The target is the cation-independent mannose-6-phosphate receptor.

Target sequence: MKSNVQNDCRVTNPATGHLFDLTSLKRESGYTITDSHNRKIELNVCAEAKSSCANGAAVCITDGPKTLNAGKLSKTLTYEDQVLKLVYEDGDPCPTDLKMKHKSYFSFVCKSDAGDDSQPVFLSFDEQTCTSYFSWHTSLACEEEVPRHHHHHH

Starting minibinder: ETEEYRFYFRGKKITATAVDNDDPGILAFVGRSDDGRIYIFTFAFDDDDDDPYNPHAFLTGRRPRTLRVSPDDFDDDFLDLLRRLLRRRRRRR

All structures and effects below come from a structure prediction model, not from binding experiments.

## I40M/N54I

How does the starting design, our first baseline, respond to I40M/N54I?

Prediction: The modelled interface deteriorates sharply. M40 keeps isoleucine's contacts with target L123, S124 and Y133. Loop residue I54, however, cannot make asparagine's hydrogen bond to the target's C110 backbone, a plausible cost. Binder D46 also loses its salt bridge to target K111.

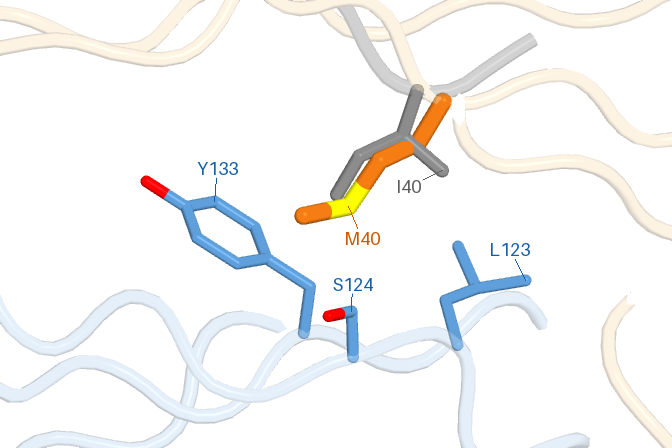
I40M beside target L123, S124 and Y133, with the old side chain gray, the new one orange and target residues blue. Dashes in these pictures mark polar contacts in a single prediction; the text counts only contacts that most of the models share.

## D22N/Y53L/R65H

What does D22N/Y53L/R65H do?

Prediction: Affinity is expected to decrease. The binder's loops lose their hold: N22 drops aspartate's hydrogen bond to target T34, and L53 replaces neither tyrosine's packing against target K111 nor its bond to S112. Binder position 65 only grazes the target either way.

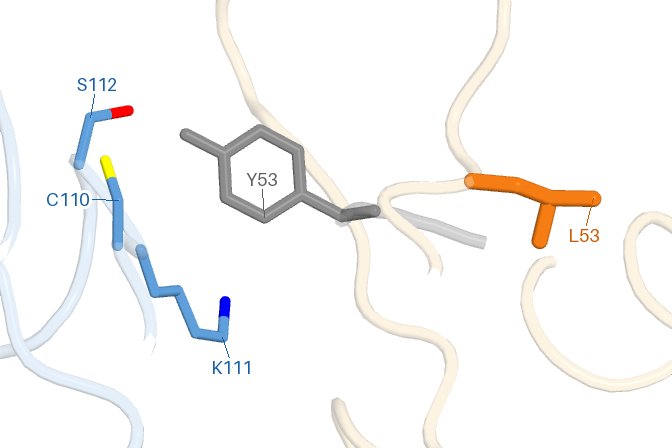
Y53L with target C110, K111 and S112.

## N54L/T60M

How does the loop mutant N54L/T60M fare?

Prediction: Predicted affinity decreases steeply. M60 reaches target D126 as well as Y133, but the binder shifts. Like isoleucine, L54 gives up the bond to the target's C110 backbone, suggesting that this spot needs a polar side chain.

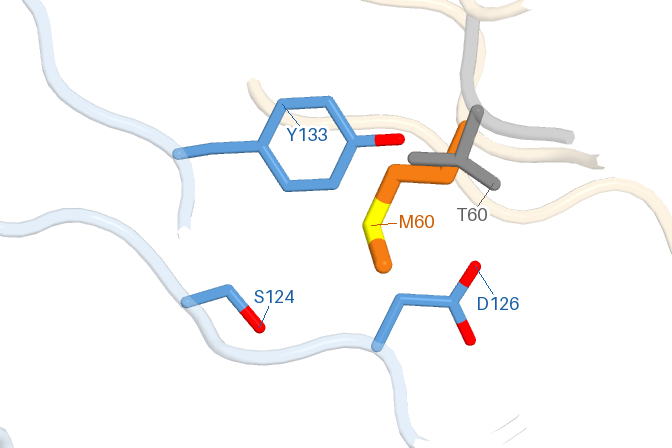
T60M with target S124, D126 and Y133.

## V19I/V30H

What happens when two valines grow, in V19I/V30H?

Prediction: The modelled interface deteriorates. I19 still rests on target L123 and H30 only brushes S124, so these contacts explain little. Elsewhere, binder T66 loses its backbone hydrogen bond to target Y105.

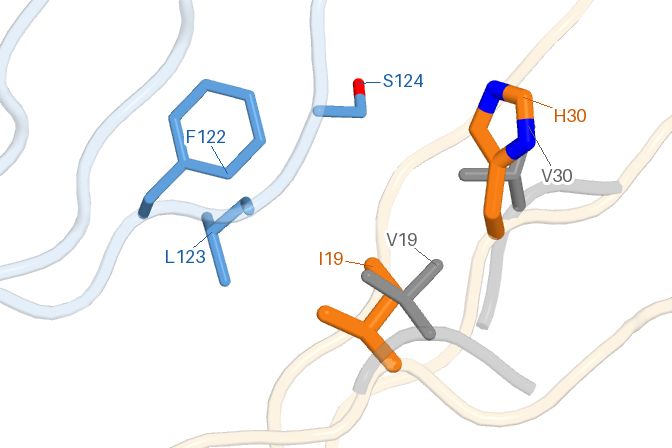
V19I/V30H with target F122, L123 and S124.

## I40N/P64V

And I40N/P64V?

Prediction: There is a large decrease in predicted affinity. On binder strand 4, N40 hydrogen-bonds to target S124 but leaves Y133, whose ring probably prefers a hydrophobic neighbor. V64 keeps proline's partners, target Y105 and Y133, without its rigidity, and the pose shifts.

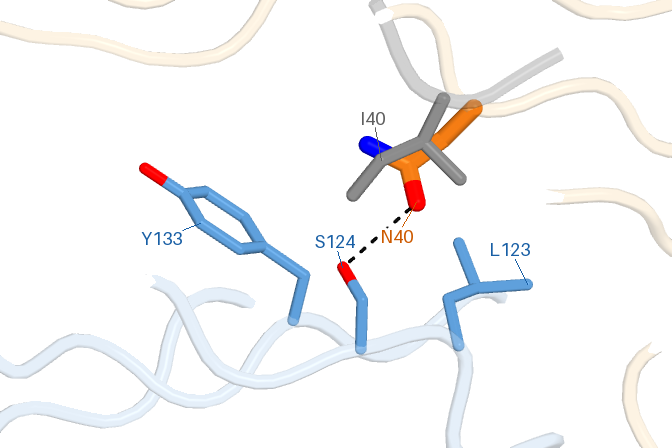
I40N with target L123, S124 and Y133.

## D22N/I26V/T42E

What comes of D22N/I26V/T42E?

Prediction: The modelled interface improves, and this mutant becomes the baseline. On strand 4, E42 retains threonine's packing against target L123 and adds hydrogen bonds to S135 and H137. The smaller V26 leaves target H137 but stays on V121. N22 trades the bond to target T34 for packing on I33 and bonds to the P120 and F122 backbone. D22N made no such contacts earlier, so they may depend on the accompanying edits.

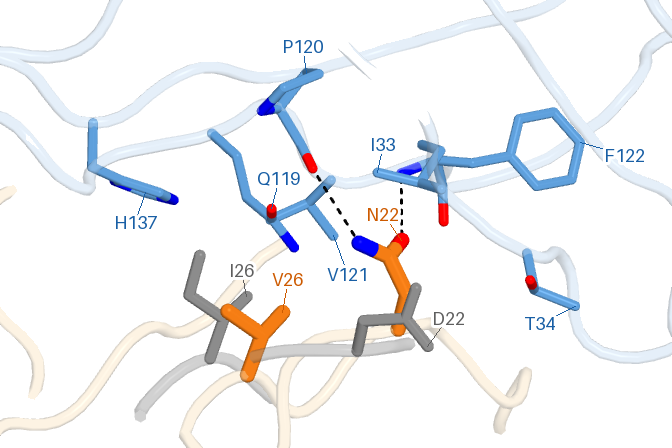
D22N/I26V with target I33, T34, P120, V121, F122 and H137.

## N21D/D46Q

What if N21D/D46Q adds one negative charge and removes another?

Prediction: The modelled interface deteriorates badly. Neutral Q46 avoids repulsion from target D113 but forfeits the salt bridge to K111. D21 comes off target V121, and neighboring binder N22 loses its new contacts.

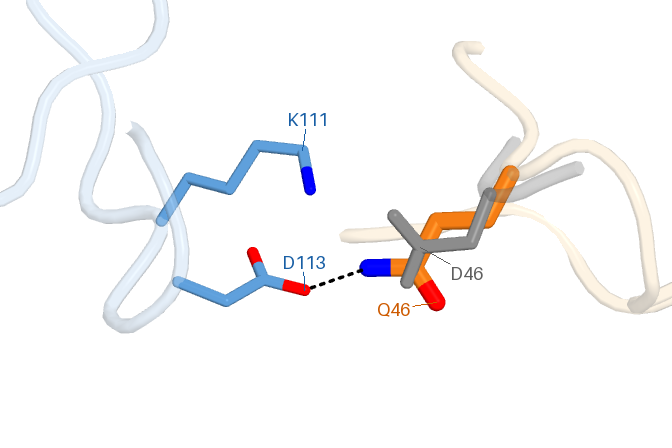
D46Q with target K111 and D113.

## E42D/R68K

How do the charge-preserving edits E42D/R68K perform?

Prediction: Predicted affinity decreases. D42 still bonds to target S135 and H137 but no longer packs on L123, presumably because it is shorter. On strand 6, K68 touches target Q82 without arginine's hydrogen bond. Binder N22 again loses its hold.

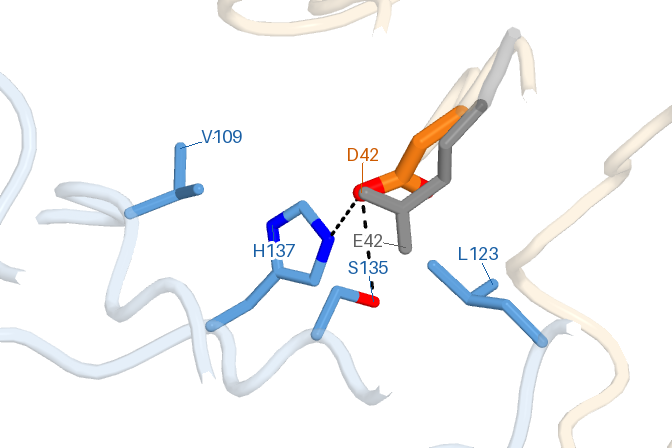
E42D with target L123, S135 and H137.

## Y53F/P64I

What is the effect of Y53F/P64I?

Prediction: The modelled interface deteriorates severely, and the binder cannot be placed reliably. In the baseline, Y53 lies against target K111 and H137, and P64 against Y105 and Y133. Losing the hydroxyl or proline's constraint on the loop could matter, but there are no dependable new contacts to judge by.

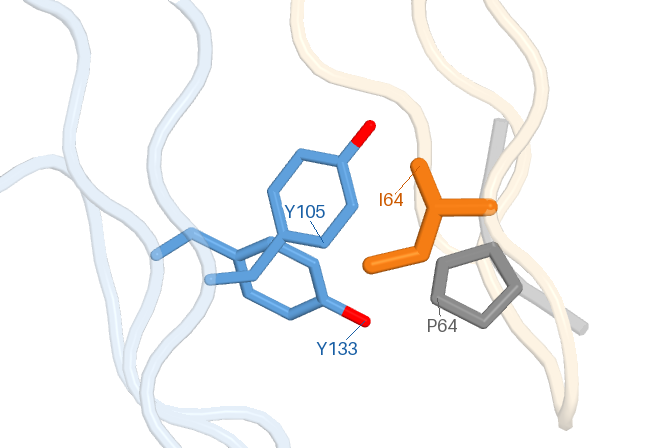
P64I with target Y105 and Y133.

## D46E/H56L

Where does D46E/H56L take the design?

Prediction: Predicted affinity increases, and both edits join the baseline. E46 preserves the salt bridge to target K111 and remains near D113. On strand 5, L56 packs on target V109 as histidine did, perhaps as a better hydrophobic match. Nearby, binder F58 gains contact with target S135. Neither edit can be credited alone.

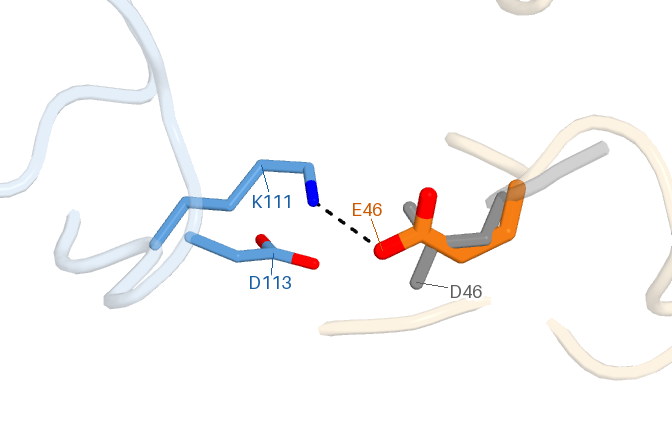
D46E with target K111 and D113.

## N22K/E42R/R68K

What does the more positive N22K/E42R/R68K mutant do?

Prediction: The modelled interface deteriorates. R42 packs much as glutamate did and bonds to target H137, but no longer to S135. K22 swaps the bonds to the target's backbone for contacts with T34 and N38. K68 keeps arginine's contacts this time, so the other edits are likelier causes.

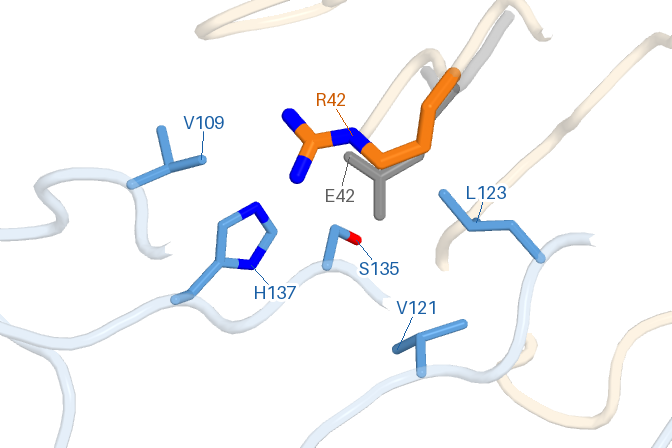
E42R with target L123, S135 and H137.

## F58W/T60E

How does the binder take F58W/T60E?

Prediction: Predicted affinity decreases drastically, with no trustworthy pose. Baseline F58, on strand 5, nestles among target Y105, S107, L123, Y133, F134 and S135, while T60 leans on Y133. Tryptophan may be too bulky here, or glutamate's charge unwelcome.

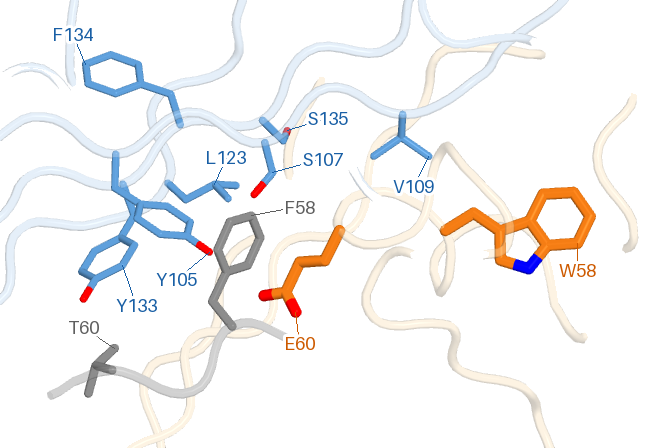
F58W/T60E, laid onto the baseline's pose, with target Y105, S107, L123, Y133, F134 and S135.

## D23L/R68S

What about D23L/R68S?

Prediction: A large deterioration appears in the modelled interface. S68 seems too short to replace arginine's hydrogen bond to target Q82 or its packing on Q82 and V83. L23 stays on target V121, but next door binder N22 loses its backbone partners.

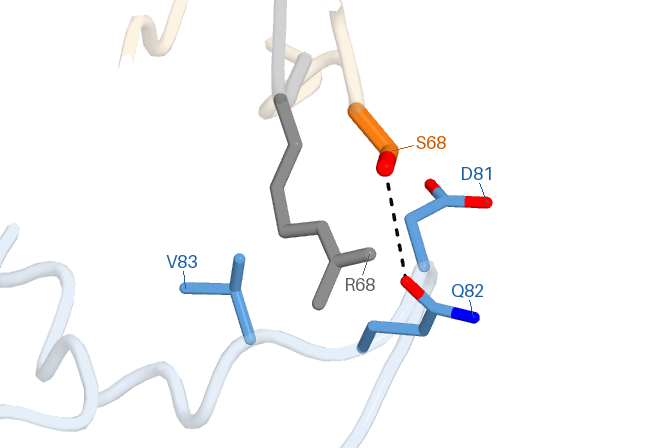
R68S with target D81, Q82 and V83.

## E42S/F58M

How does E42S/F58M compare with the baseline?

Prediction: Predicted affinity decreases. S42 touches target L123 but makes no bonds to S135 or H137. Flexible M58 covers less than the flat phenyl ring did, giving up target Y105, S107 and F134.

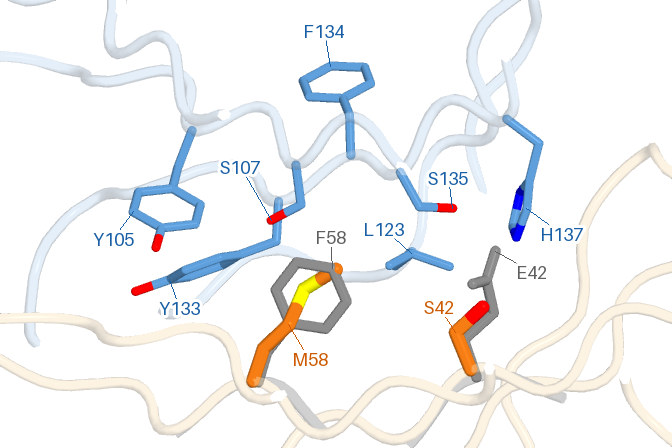
E42S/F58M with target Y105, S107, L123, Y133, F134, S135 and H137.

## N21F/F58M

What happens with a different pairing, N21F/F58M?

Prediction: The modelled interface deteriorates. F21 extends from target V121 to S135 and H137, but the binder shifts and its N22 contacts disappear. M58 holds only target Y105 and Y133, again suggesting that methionine fills this site less well.

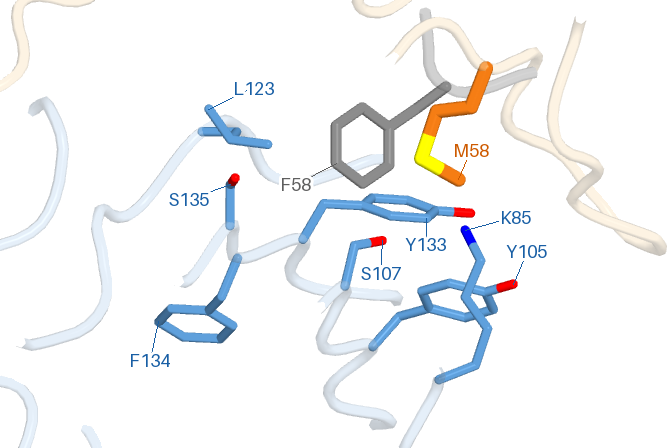
F58M with target Y105, S107, L123, Y133, F134 and S135.

## E42N/N54I/L56W

What follows from E42N/N54I/L56W?

Prediction: The decrease in predicted affinity is large. W56 reaches beyond target V109 to Q82 and V83, yet I54 loses the bond to the C110 backbone and has no stable partner. N42, like aspartate, bonds to target S135 and H137 without packing on L123. Binder N22 also lets go.

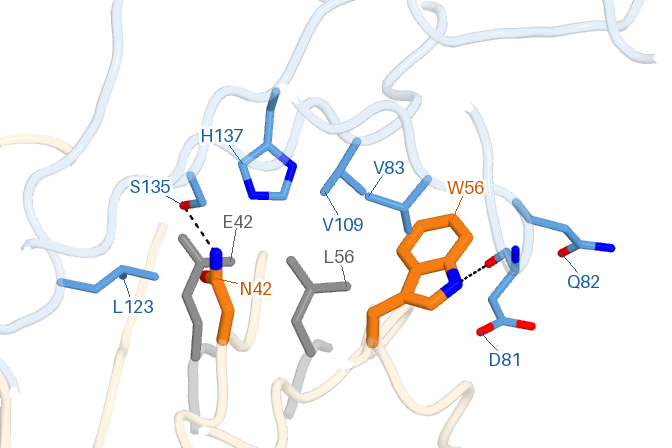
E42N/L56W with target Q82, V83, V109, L123, S135 and H137.

## D23E/I40E

How does D23E/I40E play out?

Prediction: The modelled interface deteriorates greatly, leaving the binder's position uncertain. D23E only lengthens an acid beside target V121. I40E is the stronger suspect, since it puts a charge where isoleucine met target L123 and Y133.

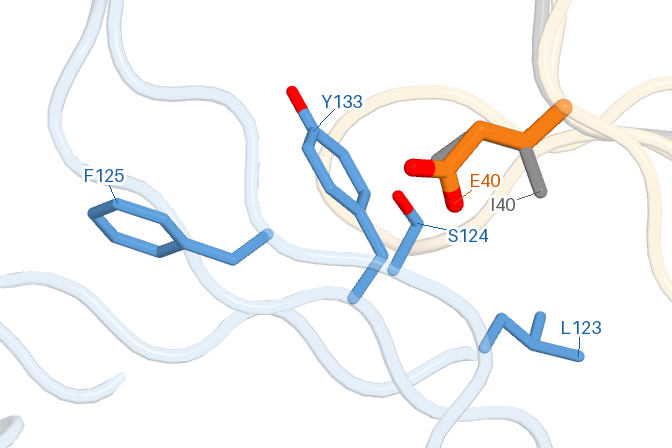
I40E, laid onto the baseline's pose, with target L123, S124 and Y133.

## D20L/P64M

What do the loop edits D20L/P64M bring?

Prediction: Predicted affinity decreases sharply, and no dependable complex emerges. Baseline D20 rests on target S36, and P64 on Y105 and Y133. Every mutant replacing this proline fares much worse, hinting that its ring shapes the loop, though it is never changed alone.

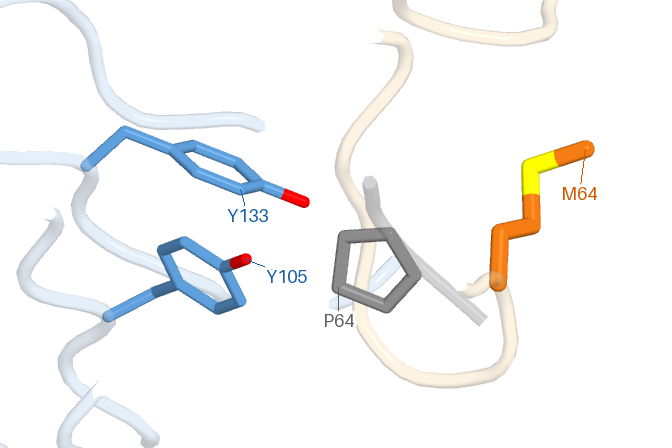
P64M with target Y105 and Y133.

## What the target wants

The best design carries D22N/I26V/T42E/D46E/H56L. Its modelled interface is confident and greatly improved over the start.

Final sequence: ETEEYRFYFRGKKITATAVDNNDPGVLAFVGRSDDGRIYIFEFAFEDDDDDPYNPLAFLTGRRPRTLRVSPDDFDDDFLDLLRRLLRRRRRRR

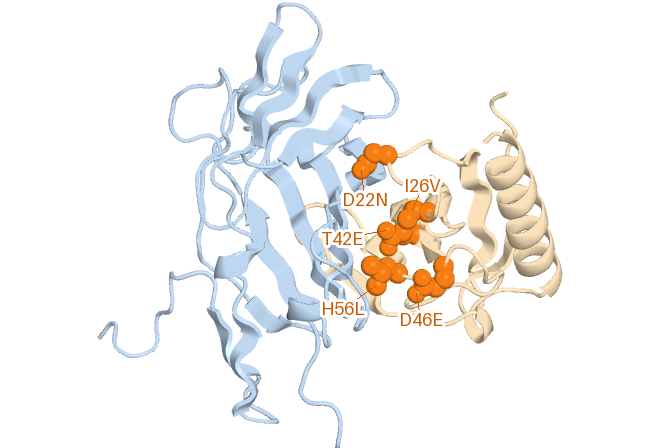
The final complex, with the target pale blue, the binder pale orange and side chains that differ from the start as orange spheres.

Because the edits come in groups, preferences at single positions are inferences. The predictions favor a close hydrophobic fit over the target's strands around Y105, L123 and Y133, supplied by binder I40, F58 and P64, with leucine at 56 against target V109. At binder position 42 they favor glutamate, the only residue tried that packs on target L123 while bonding to both S135 and H137.

Around this core, the predictions favor polar anchors. Binder N22 bonds to the target's backbone at P120 and F122, and binder N54 does so at C110. An acid at binder position 46 pairs with target K111, which binder Y53 also packs against. Binder R68 reaches target Q82, while the unedited T66 bonds to target Y105 and S107.

The predictions disfavor polar or charged residues at binder position 40, hydrophobic ones at 54, a neutral 46, a short 68, and replacing F58 or P64. They also suggest watching the binder's N22 loop, whose contacts often vanish after edits elsewhere.